A tryptophan near the target's C-terminus stands out in this binding site, which also offers a stretch of small nonpolar side chains and several charged ones. The target is a type II toxin-antitoxin system RelE/ParE family toxin from Longimicrobium sp., possibly a single domain of it, and the binder is a 79-residue minibinder. All structures and effects described here come from computer prediction, and none has been measured.

Target sequence: MNDDVQVVPTEWFVRDVRRLSANLRARVDRRIRELGKKGWVASARSRDVAELDDGIWELRVLGQGTAFRVLFFLDPRYPGRRVVLMACVAKASMKKAHVMTSEIERAKARRAQWLPQEMTR

Starting binder: MSFRGLSKEELIRALRRVGAELGEEYGNPRAAVDALILAAIDGRREARYKFEYLLLFQPPEVAERALELYEEARRRLRR

Predicted complex (target, then binder):
Amino acid sequence: MNDDVQVVPTEWFVRDVRRLSANLRARVDRRIRELGKKGWVASARSRDVAELDDGIWELRVLGQGTAFRVLFFLDPRYPGRRVVLMACVAKASMKKAHVMTSEIERAKARRAQWLPQEMTR
Amino acid sequence: MSFRGLSKEELIRALRRVGAELGEEYGNPRAAVDALILAAIDGRREARYKFEYLLLFQPPEVAERALELYEEARRRLRR
Repeated sequence: MNDDVQVVPTEWFVRDVRRLSANLRARVDRRIRELGKKGWVASARSRDVAELDDGIWELRVLGQGTAFRVLFFLDPRYPGRRVVLMACVAKASMKKAHVMTSEIERAKARRAQWLPQEMTR
Repeated sequence: MSFRGLSKEELIRALRRVGAELGEEYGNPRAAVDALILAAIDGRREARYKFEYLLLFQPPEVAERALELYEEARRRLRR
């Protein structure tokens, strides 16, 4: 039984990645594929990921002179088996506290929009 | 070539072939085929975003061809 994690891009994440150069897209994609292959337990024990607030996590991505954060949450319907990618944000912008707070709150709102409700399928 | 001249059966075979090619580099051609088919035929939102994500890593001419196939299949095969 492999411990692979399903990695699910959202439309917001796809738009963020589309704005990157081809080289930076490849670096983001490589880290995402590593997350999926490593599985959640191994990734969480590494320094690749950190929880920011209330189930909003970041995946750390280093580029050539540029660092990014992929914001994601774990789908509660599939604990430890499915991550939903909500954004790809430059680390430099996240250094400003009001920007970091704004990105976290936006991610929470996106999570609420993404999760289907059982009775409205 | 244009996908407009293909039969519905030929379109389905093209979806499988193109999907497999999109997923080959990542070692999961079946998941990519499934994503393309579910996106085009069943309109599944998650599958569409997976398909669109995969296109970001293709040469432009490959991405354009895959989109043409997706749109033709959506028009003619969508349930």

At the start, the binder's third helix makes most of the contacts. Its Glu46 and Tyr49 lie against target Trp114, Tyr53 against target Pro9, Phe13 and Asp29, Leu56 against target Val17 and Arg18, and Phe57 against target Arg25 and Asp29. From the first helix, Tyr26 reaches target Asp29 and Arg33. Every substitution is in the binder, and each variant is built on and compared with the best design so far.

## Position 58

Q: What does Gln58 to Ala do?

A: Predicted affinity increases, and the substitution is carried forward. Neither side chain at this loop position keeps a steady contact with the target. Binder Tyr26 gains a hydrogen bond to target Arg33, so the benefit may be indirect.

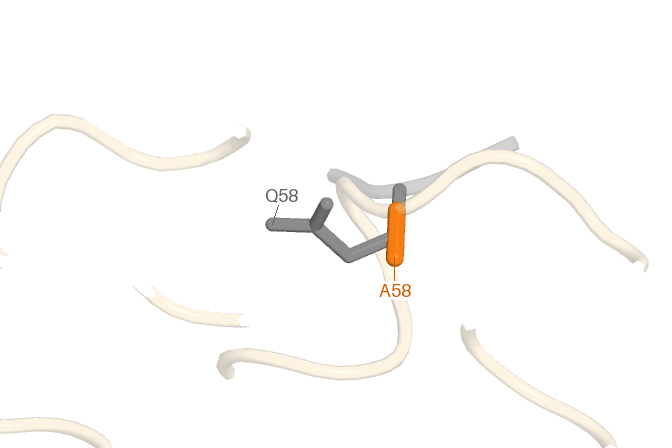
Gln58 to Ala, with no target residue near enough to draw; close-ups show the old side chain in gray, the new in orange and target residues in blue. Only one of the repeated predictions is pictured each time, with dashes for its possible hydrogen bonds; a bond that most other predictions lack is treated as absent in the text.

## Positions 26, 49 and 50

Q: How do Tyr26 to His, Tyr49 to Leu and Lys50 to Arg fare together?

A: They are strongly disfavored by the calculation, which finds no reliable placement for the binder. Tyr26 had hydrogen bonds to target Asp29 and Arg33, and Tyr49 had one to target Glu11, while Lys50 only grazed target Pro9. Losing the tyrosines is a plausible cause.

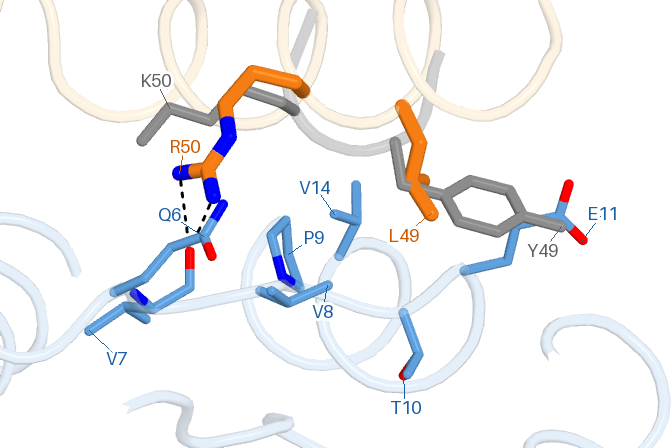
Tyr49 to Leu and Lys50 to Arg beside target Val8, Pro9, Thr10 and Glu11.

## Position 56

Q: What follows from Leu56 to Ala?

A: Predicted affinity decreases sharply, and no dependable pose remains. Leucine rested against target Val17 and Arg18 in the third helix, and in this setting a methyl group may leave too much space unfilled.

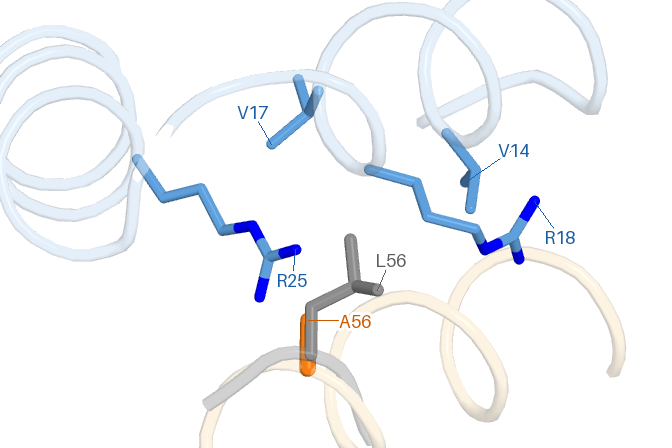
Leu56 to Ala, laid onto the earlier pose, near target Val14, Val17, Arg18 and Arg25.

## Position 52

Q: What is the effect of Glu52 to Met?

A: The variant is predicted to bind more weakly. Glutamate only brushed target Val14, whereas methionine lies against Pro9, Glu11 and Val14, with the binder in a different pose. The added contacts alone do not explain the loss.

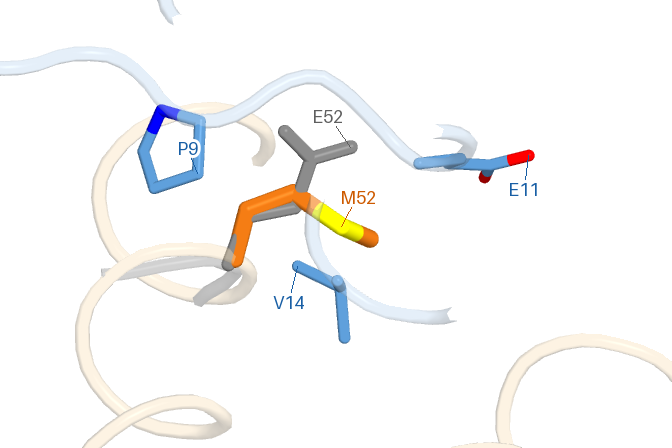
Glu52 to Met near target Pro9, Glu11 and Val14, with the old binder laid onto the new pose.

## Positions 46, 52 and 57

Q: What happens with Glu46 to Gln, Glu52 to Trp and Phe57 to Gly?

A: The combination is computed to be highly unfavorable. Trp52 reaches target Pro9, Glu11 and Val14, but Gln46 loses the salt bridge to target Arg82, and Gly57 has no ring to lay against target Arg25 and Asp29. The pose shifts, and binder Tyr26 lets go of Asp29. These losses seem to outweigh the gains, including a salt bridge from binder Arg48 to target Glu118.

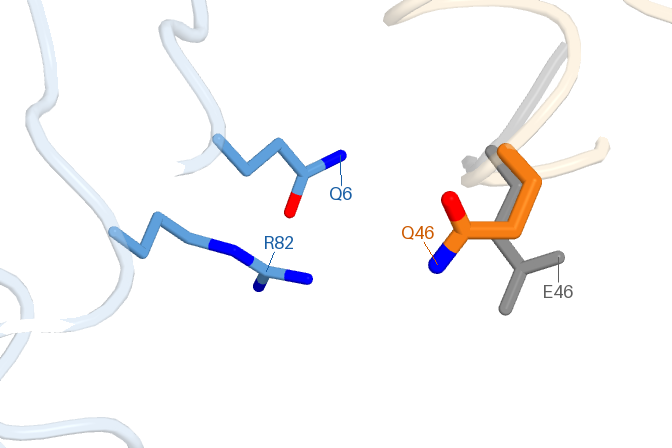
Glu46 to Gln near target Gln6 and Arg82, with the old binder laid onto the new pose.

## Positions 45, 49 and 56

Q: What comes of Arg45 to Lys, Tyr49 to Ile and Leu56 to Tyr?

A: Binding is predicted to be much weaker, with no trustworthy pose. Arg45 and Tyr49 both leaned on target Trp114, and Leu56 on target Val17 and Arg18. Disturbing both ends of the contact helix may be too much, though no single substitution can be blamed.

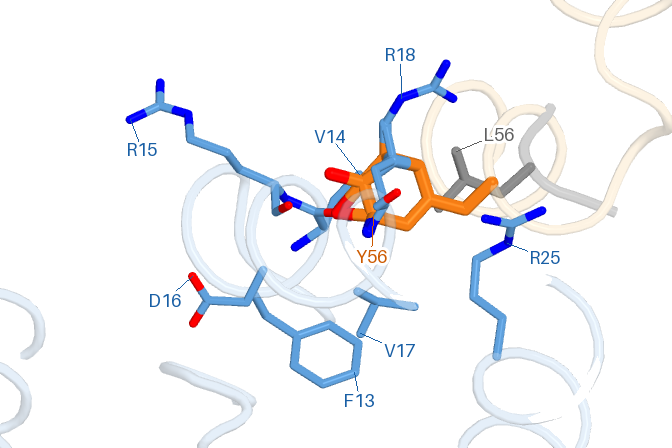
Leu56 to Tyr near target Val14, Val17, Arg18 and Arg25.

## Position 26

Q: How does Tyr26 to Leu fare?

A: Predicted affinity decreases. Tyrosine packed against and hydrogen-bonded to target Asp29 and Arg33, while leucine makes no lasting contact. This charged spot appears to suit a longer side chain with a polar tip.

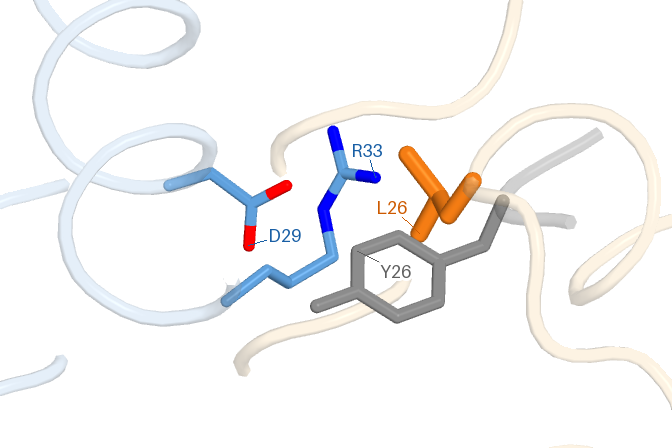
Tyr26 to Leu opposite target Asp29 and Arg33.

## Positions 46, 49 and 57

Q: What do Glu46 to Arg, Tyr49 to Met and Phe57 to Met do together?

A: The calculation strongly disfavors them and cannot settle on a pose. A positive charge replaces the salt-bridge partner of target Arg82, and the rings that lay on target Trp114 and Arg25 are gone. Any of these changes could contribute.

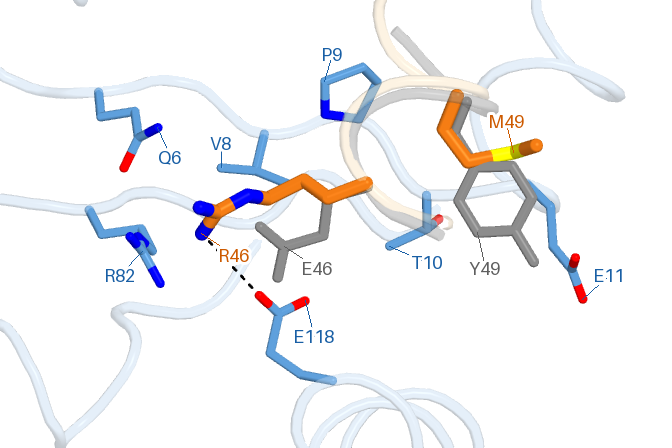
Glu46 to Arg and Tyr49 to Met near target Val8, Glu11, Arg82 and Glu118.

## Positions 26, 56 and 57

Q: What is the result of Tyr26 to Arg, Leu56 to Ile and Phe57 to Met?

A: Predicted affinity decreases greatly. Arg26 forms a salt bridge with target Asp29 but sits near the like charge of Arg33. Ile56 and Met57 keep their predecessors' packing partners, although position 56 loses a backbone hydrogen bond with target Arg25 and binder Tyr53 leaves target Val14. The contacts do not readily account for so large a drop.

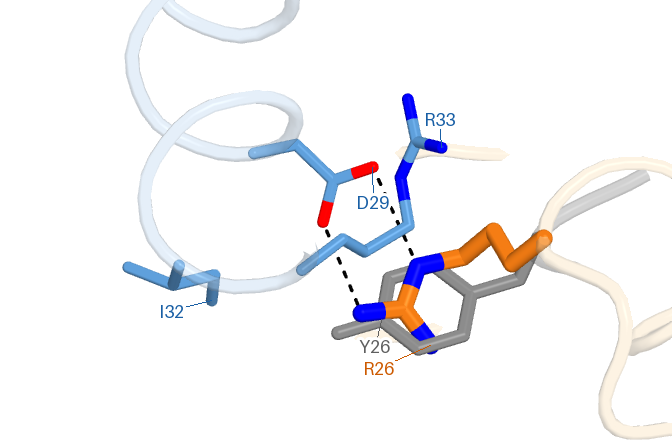
Tyr26 to Arg near target Asp29, Ile32 and Arg33, with the old binder laid onto the new pose.

## Positions 26, 52 and 56

Q: What happens with Tyr26 to Arg, Glu52 to Met and Leu56 to Ala?

A: This variant is predicted to bind much more tightly, and all three substitutions are carried forward. Arg26 trades tyrosine's hydrogen bonds for a salt bridge to target Asp29, with Arg33 still close. Met52 spreads over target Pro9, Thr10, Glu11 and Val14, and Ala56 rests on Val14 and Val17. As the pose shifts, binder Glu46 leaves target Val8 and Trp114 and hydrogen-bonds to Gln6, while binder Arg45 bonds to the backbone of target Thr120.

Met52 and Ala56 were each unfavorable alone. They sit about a helical turn apart, so shrinking one may let the helix settle where the other fits well. That is an inference, and Arg26 may share the credit.

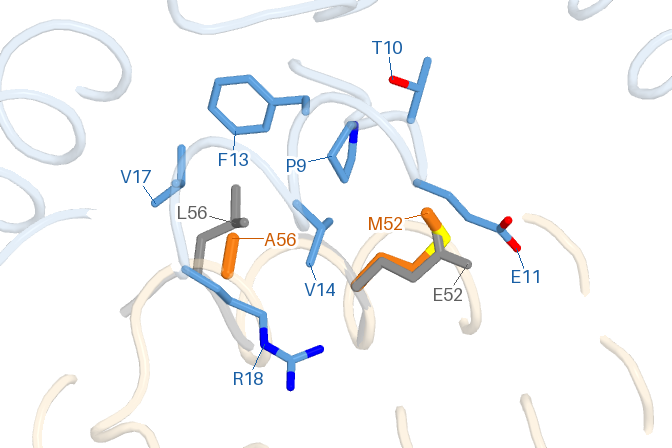
Leu56 to Ala and Glu52 to Met near target Pro9, Glu11, Val14 and Val17, with the old binder laid onto the new pose.

## Position 67

Q: What does Leu67 to Glu do?

A: Predicted affinity is essentially unchanged, and leucine stays. From the fourth helix, leucine only skimmed target Arg18, while glutamate forms a salt bridge with it. An ion pair at the rim may gain little, since both charges are already well served by water.

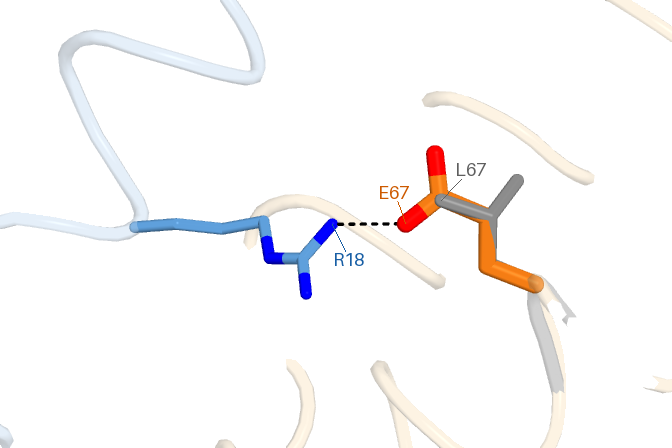
Leu67 to Glu beside target Arg18.

## Position 26 again

Q: What follows from Arg26 to Trp?

A: The substitution is computed to be very unfavorable. Tryptophan packs against target Arg33 but gives up the salt bridge to Asp29, and binder Arg45 loses its bond to target Thr120. Pairing with Asp29 seems worth more than relief from the nearby positive charge.

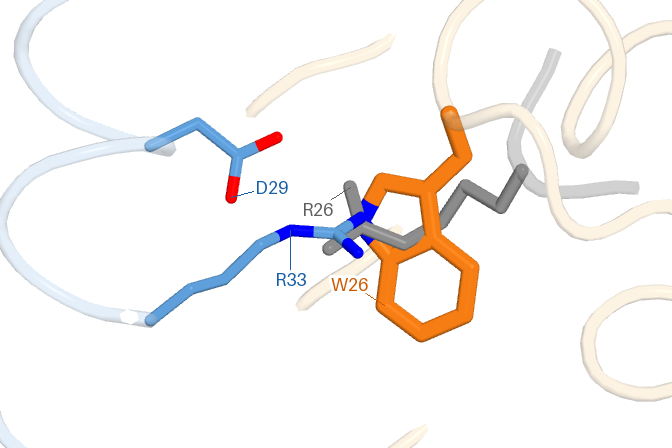
Arg26 to Trp opposite target Asp29 and Arg33.

## Positions 26, 46 and 56

Q: How do Arg26 to Leu, Glu46 to Leu and Ala56 to Glu fare?

A: The variant is predicted to bind far more weakly, and its placement is uncertain. The leucines cannot form the salt bridges to target Asp29 and Arg82, and a charge replaces the methyl group that faced target Val14 and Val17. Each is a plausible mismatch.

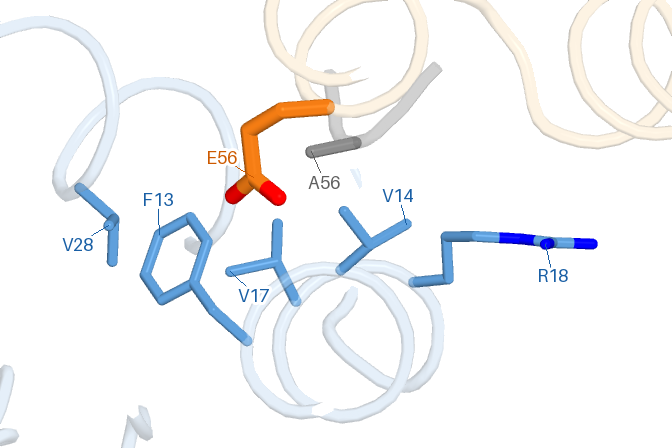
Ala56 to Glu, laid onto the earlier pose, near target Phe13, Val14 and Val17.

## Position 46

Q: What is the effect of Glu46 to Asn?

A: Predicted affinity decreases steeply. Asparagine keeps the hydrogen bond to target Gln6 but loses the salt bridge to Arg82, and binder Arg45 again releases target Thr120. Polarity alone appears insufficient here, which points to glutamate's charge, its reach or both.

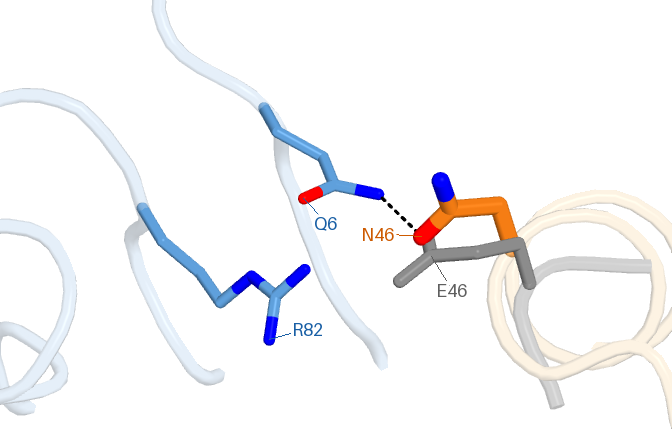
Glu46 to Asn near target Gln6 and Arg82.

## Positions 26, 57 and 58

Q: What comes of Arg26 to Gln, Phe57 to Met and Ala58 to Ser?

A: The set is disfavored by the calculation. Gln26 hydrogen-bonds to target Arg33 in place of the salt bridge to Asp29. Met57 keeps phenylalanine's contacts with target Phe13, Val17 and Asp29 but misses Arg25 and Val28. Ser58, like alanine, hardly meets Arg25, so the other two substitutions are likelier causes.

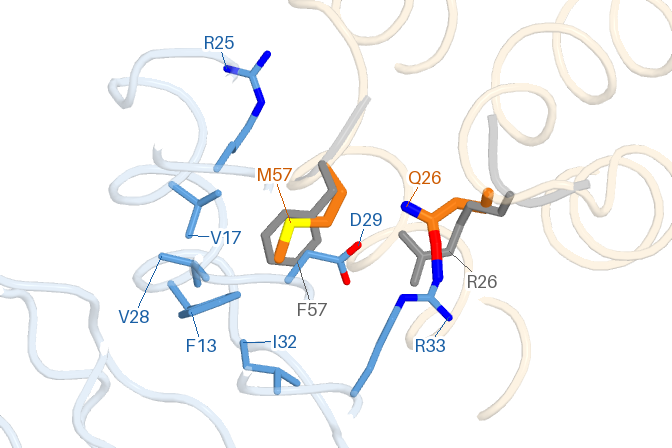
Phe57 to Met and Arg26 to Gln near target Phe13, Val17, Arg25, Asp29 and Arg33.

## Position 57

Q: What does Phe57 to Leu do?

A: Weaker binding is predicted. The ring nestled among target Phe13, Val17, Arg25, Val28 and Asp29, whereas leucine packs only against Asp29 and makes a backbone hydrogen bond with Arg25. Binder Tyr53 picks up contact with Phe13 and Asp29, but this hollow seems to need the larger, flat side chain.

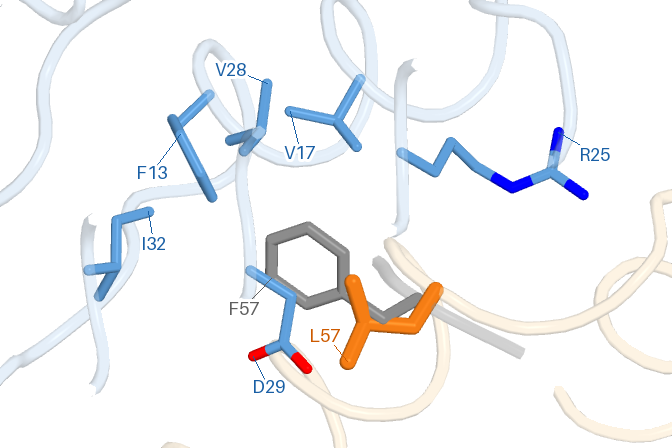
Phe57 to Leu among target Phe13, Val17, Arg25, Val28 and Asp29.

## Positions 49, 56 and 57

Q: What happens with Tyr49 to Met, Ala56 to Gln and Phe57 to Glu?

A: They are computed to be strongly unfavorable, and no convincing pose emerges. Tyr49 had come to lie against target Val8 and Trp114 and hydrogen-bond to Glu118. Besides removing that ring, the variant puts polar groups by target Val14, Val17 and Phe13, where burying them would probably be costly.

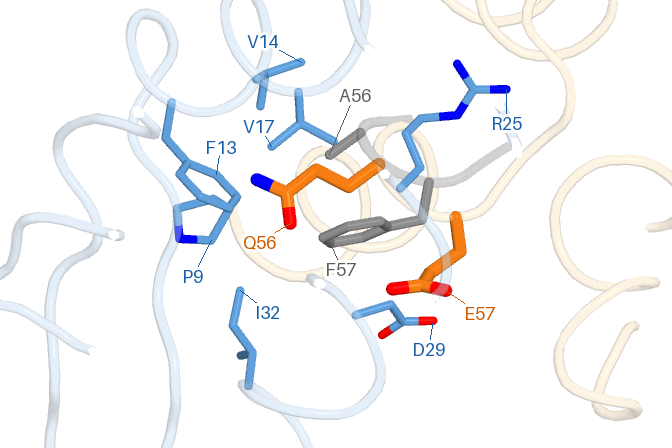
Ala56 to Gln and Phe57 to Glu, laid onto the earlier pose, near target Phe13, Val14, Val17 and Asp29.

## Position 55

Q: How does Leu55 to Ile fare?

A: The calculation has no clear preference, and leucine is retained. Both isomers only brush target Val14 and Arg18. Binder Ala56 loses contact with target Val17, at no evident cost.

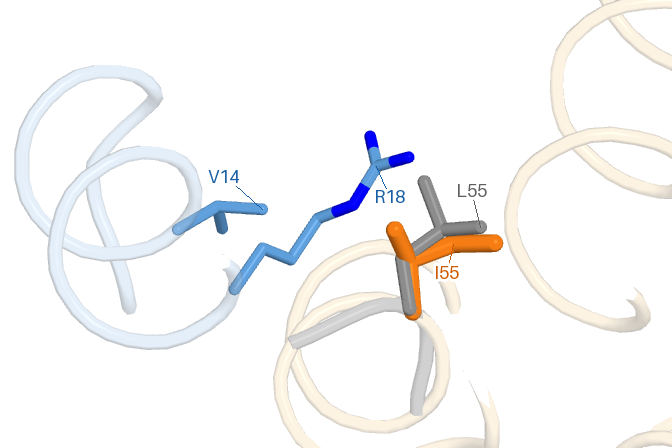
Leu55 to Ile near target Val14 and Arg18.

## Positions 46, 49 and 57 again

Q: What is the result of Glu46 to Gln, Tyr49 to Leu and Phe57 to Leu?

A: Predicted affinity decreases markedly, leaving no reliable pose. The variant removes the charge facing target Arg82 and the rings facing target Trp114 and Phe13. Leu57 alone was less damaging, which suggests that the other substitutions add to the loss.

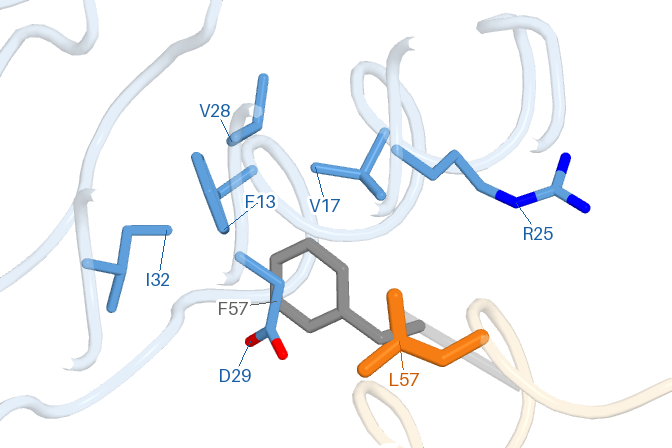
Phe57 to Leu near target Phe13, Val17, Arg25, Val28 and Asp29.

## What this target wants

The best design overall carries Gln58 to Ala, Tyr26 to Arg, Glu52 to Met and Leu56 to Ala. It is predicted to bind much more tightly than the start, and its interface is modelled with confidence.

Final binder: MSFRGLSKEELIRALRRVGAELGEERGNPRAAVDALILAAIDGRREARYKFMYLLAFAPPEVAERALELYEEARRRLRR

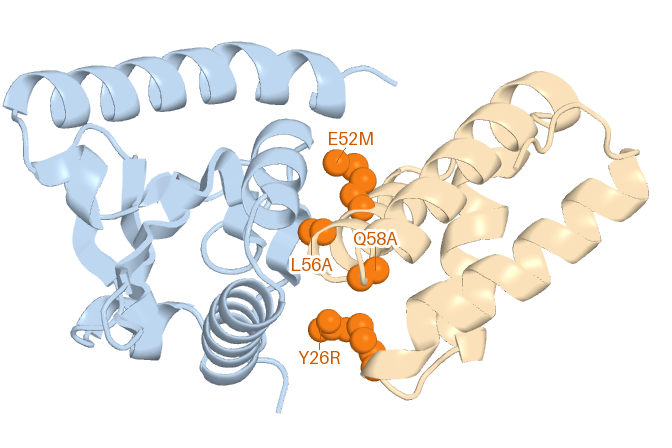
The final complex, with the target pale blue, the binder pale orange and side chains that differ from the start as orange spheres.

The predictions favor a helix with a largely nonpolar face, held by charge pairs on either side. Binder Phe57 supplies a broad ring for the hollow around target Phe13, Val17 and Val28. A flexible nonpolar Met52 and a small Ala56 cover target Val14, but they are favored only in combination, alongside Arg26. Tyr53, never substituted, packs on target Pro9 and Ile32 and hydrogen-bonds to Asp29. Tyr49 offers a ring to target Trp114 and a hydroxyl to Glu118; every variant lacking it fares badly, though always with other substitutions present.

For charge, the predictions favor glutamate at binder position 46, facing target Arg82, and arginine at position 26, facing target Asp29. Binder Arg45 and Arg48 also pair with target Glu118, although neither was tested alone. The substitutions tried at peripheral positions 55 and 67 make little difference.

The calculations argue against removing the charge at 46, putting nonpolar side chains at 26, shrinking the ring at 57 and, less certainly, putting polar groups at 56 or 57. They also caution against judging a substitution by its new contacts alone, because its computed effect can depend on its neighbors and on the pose.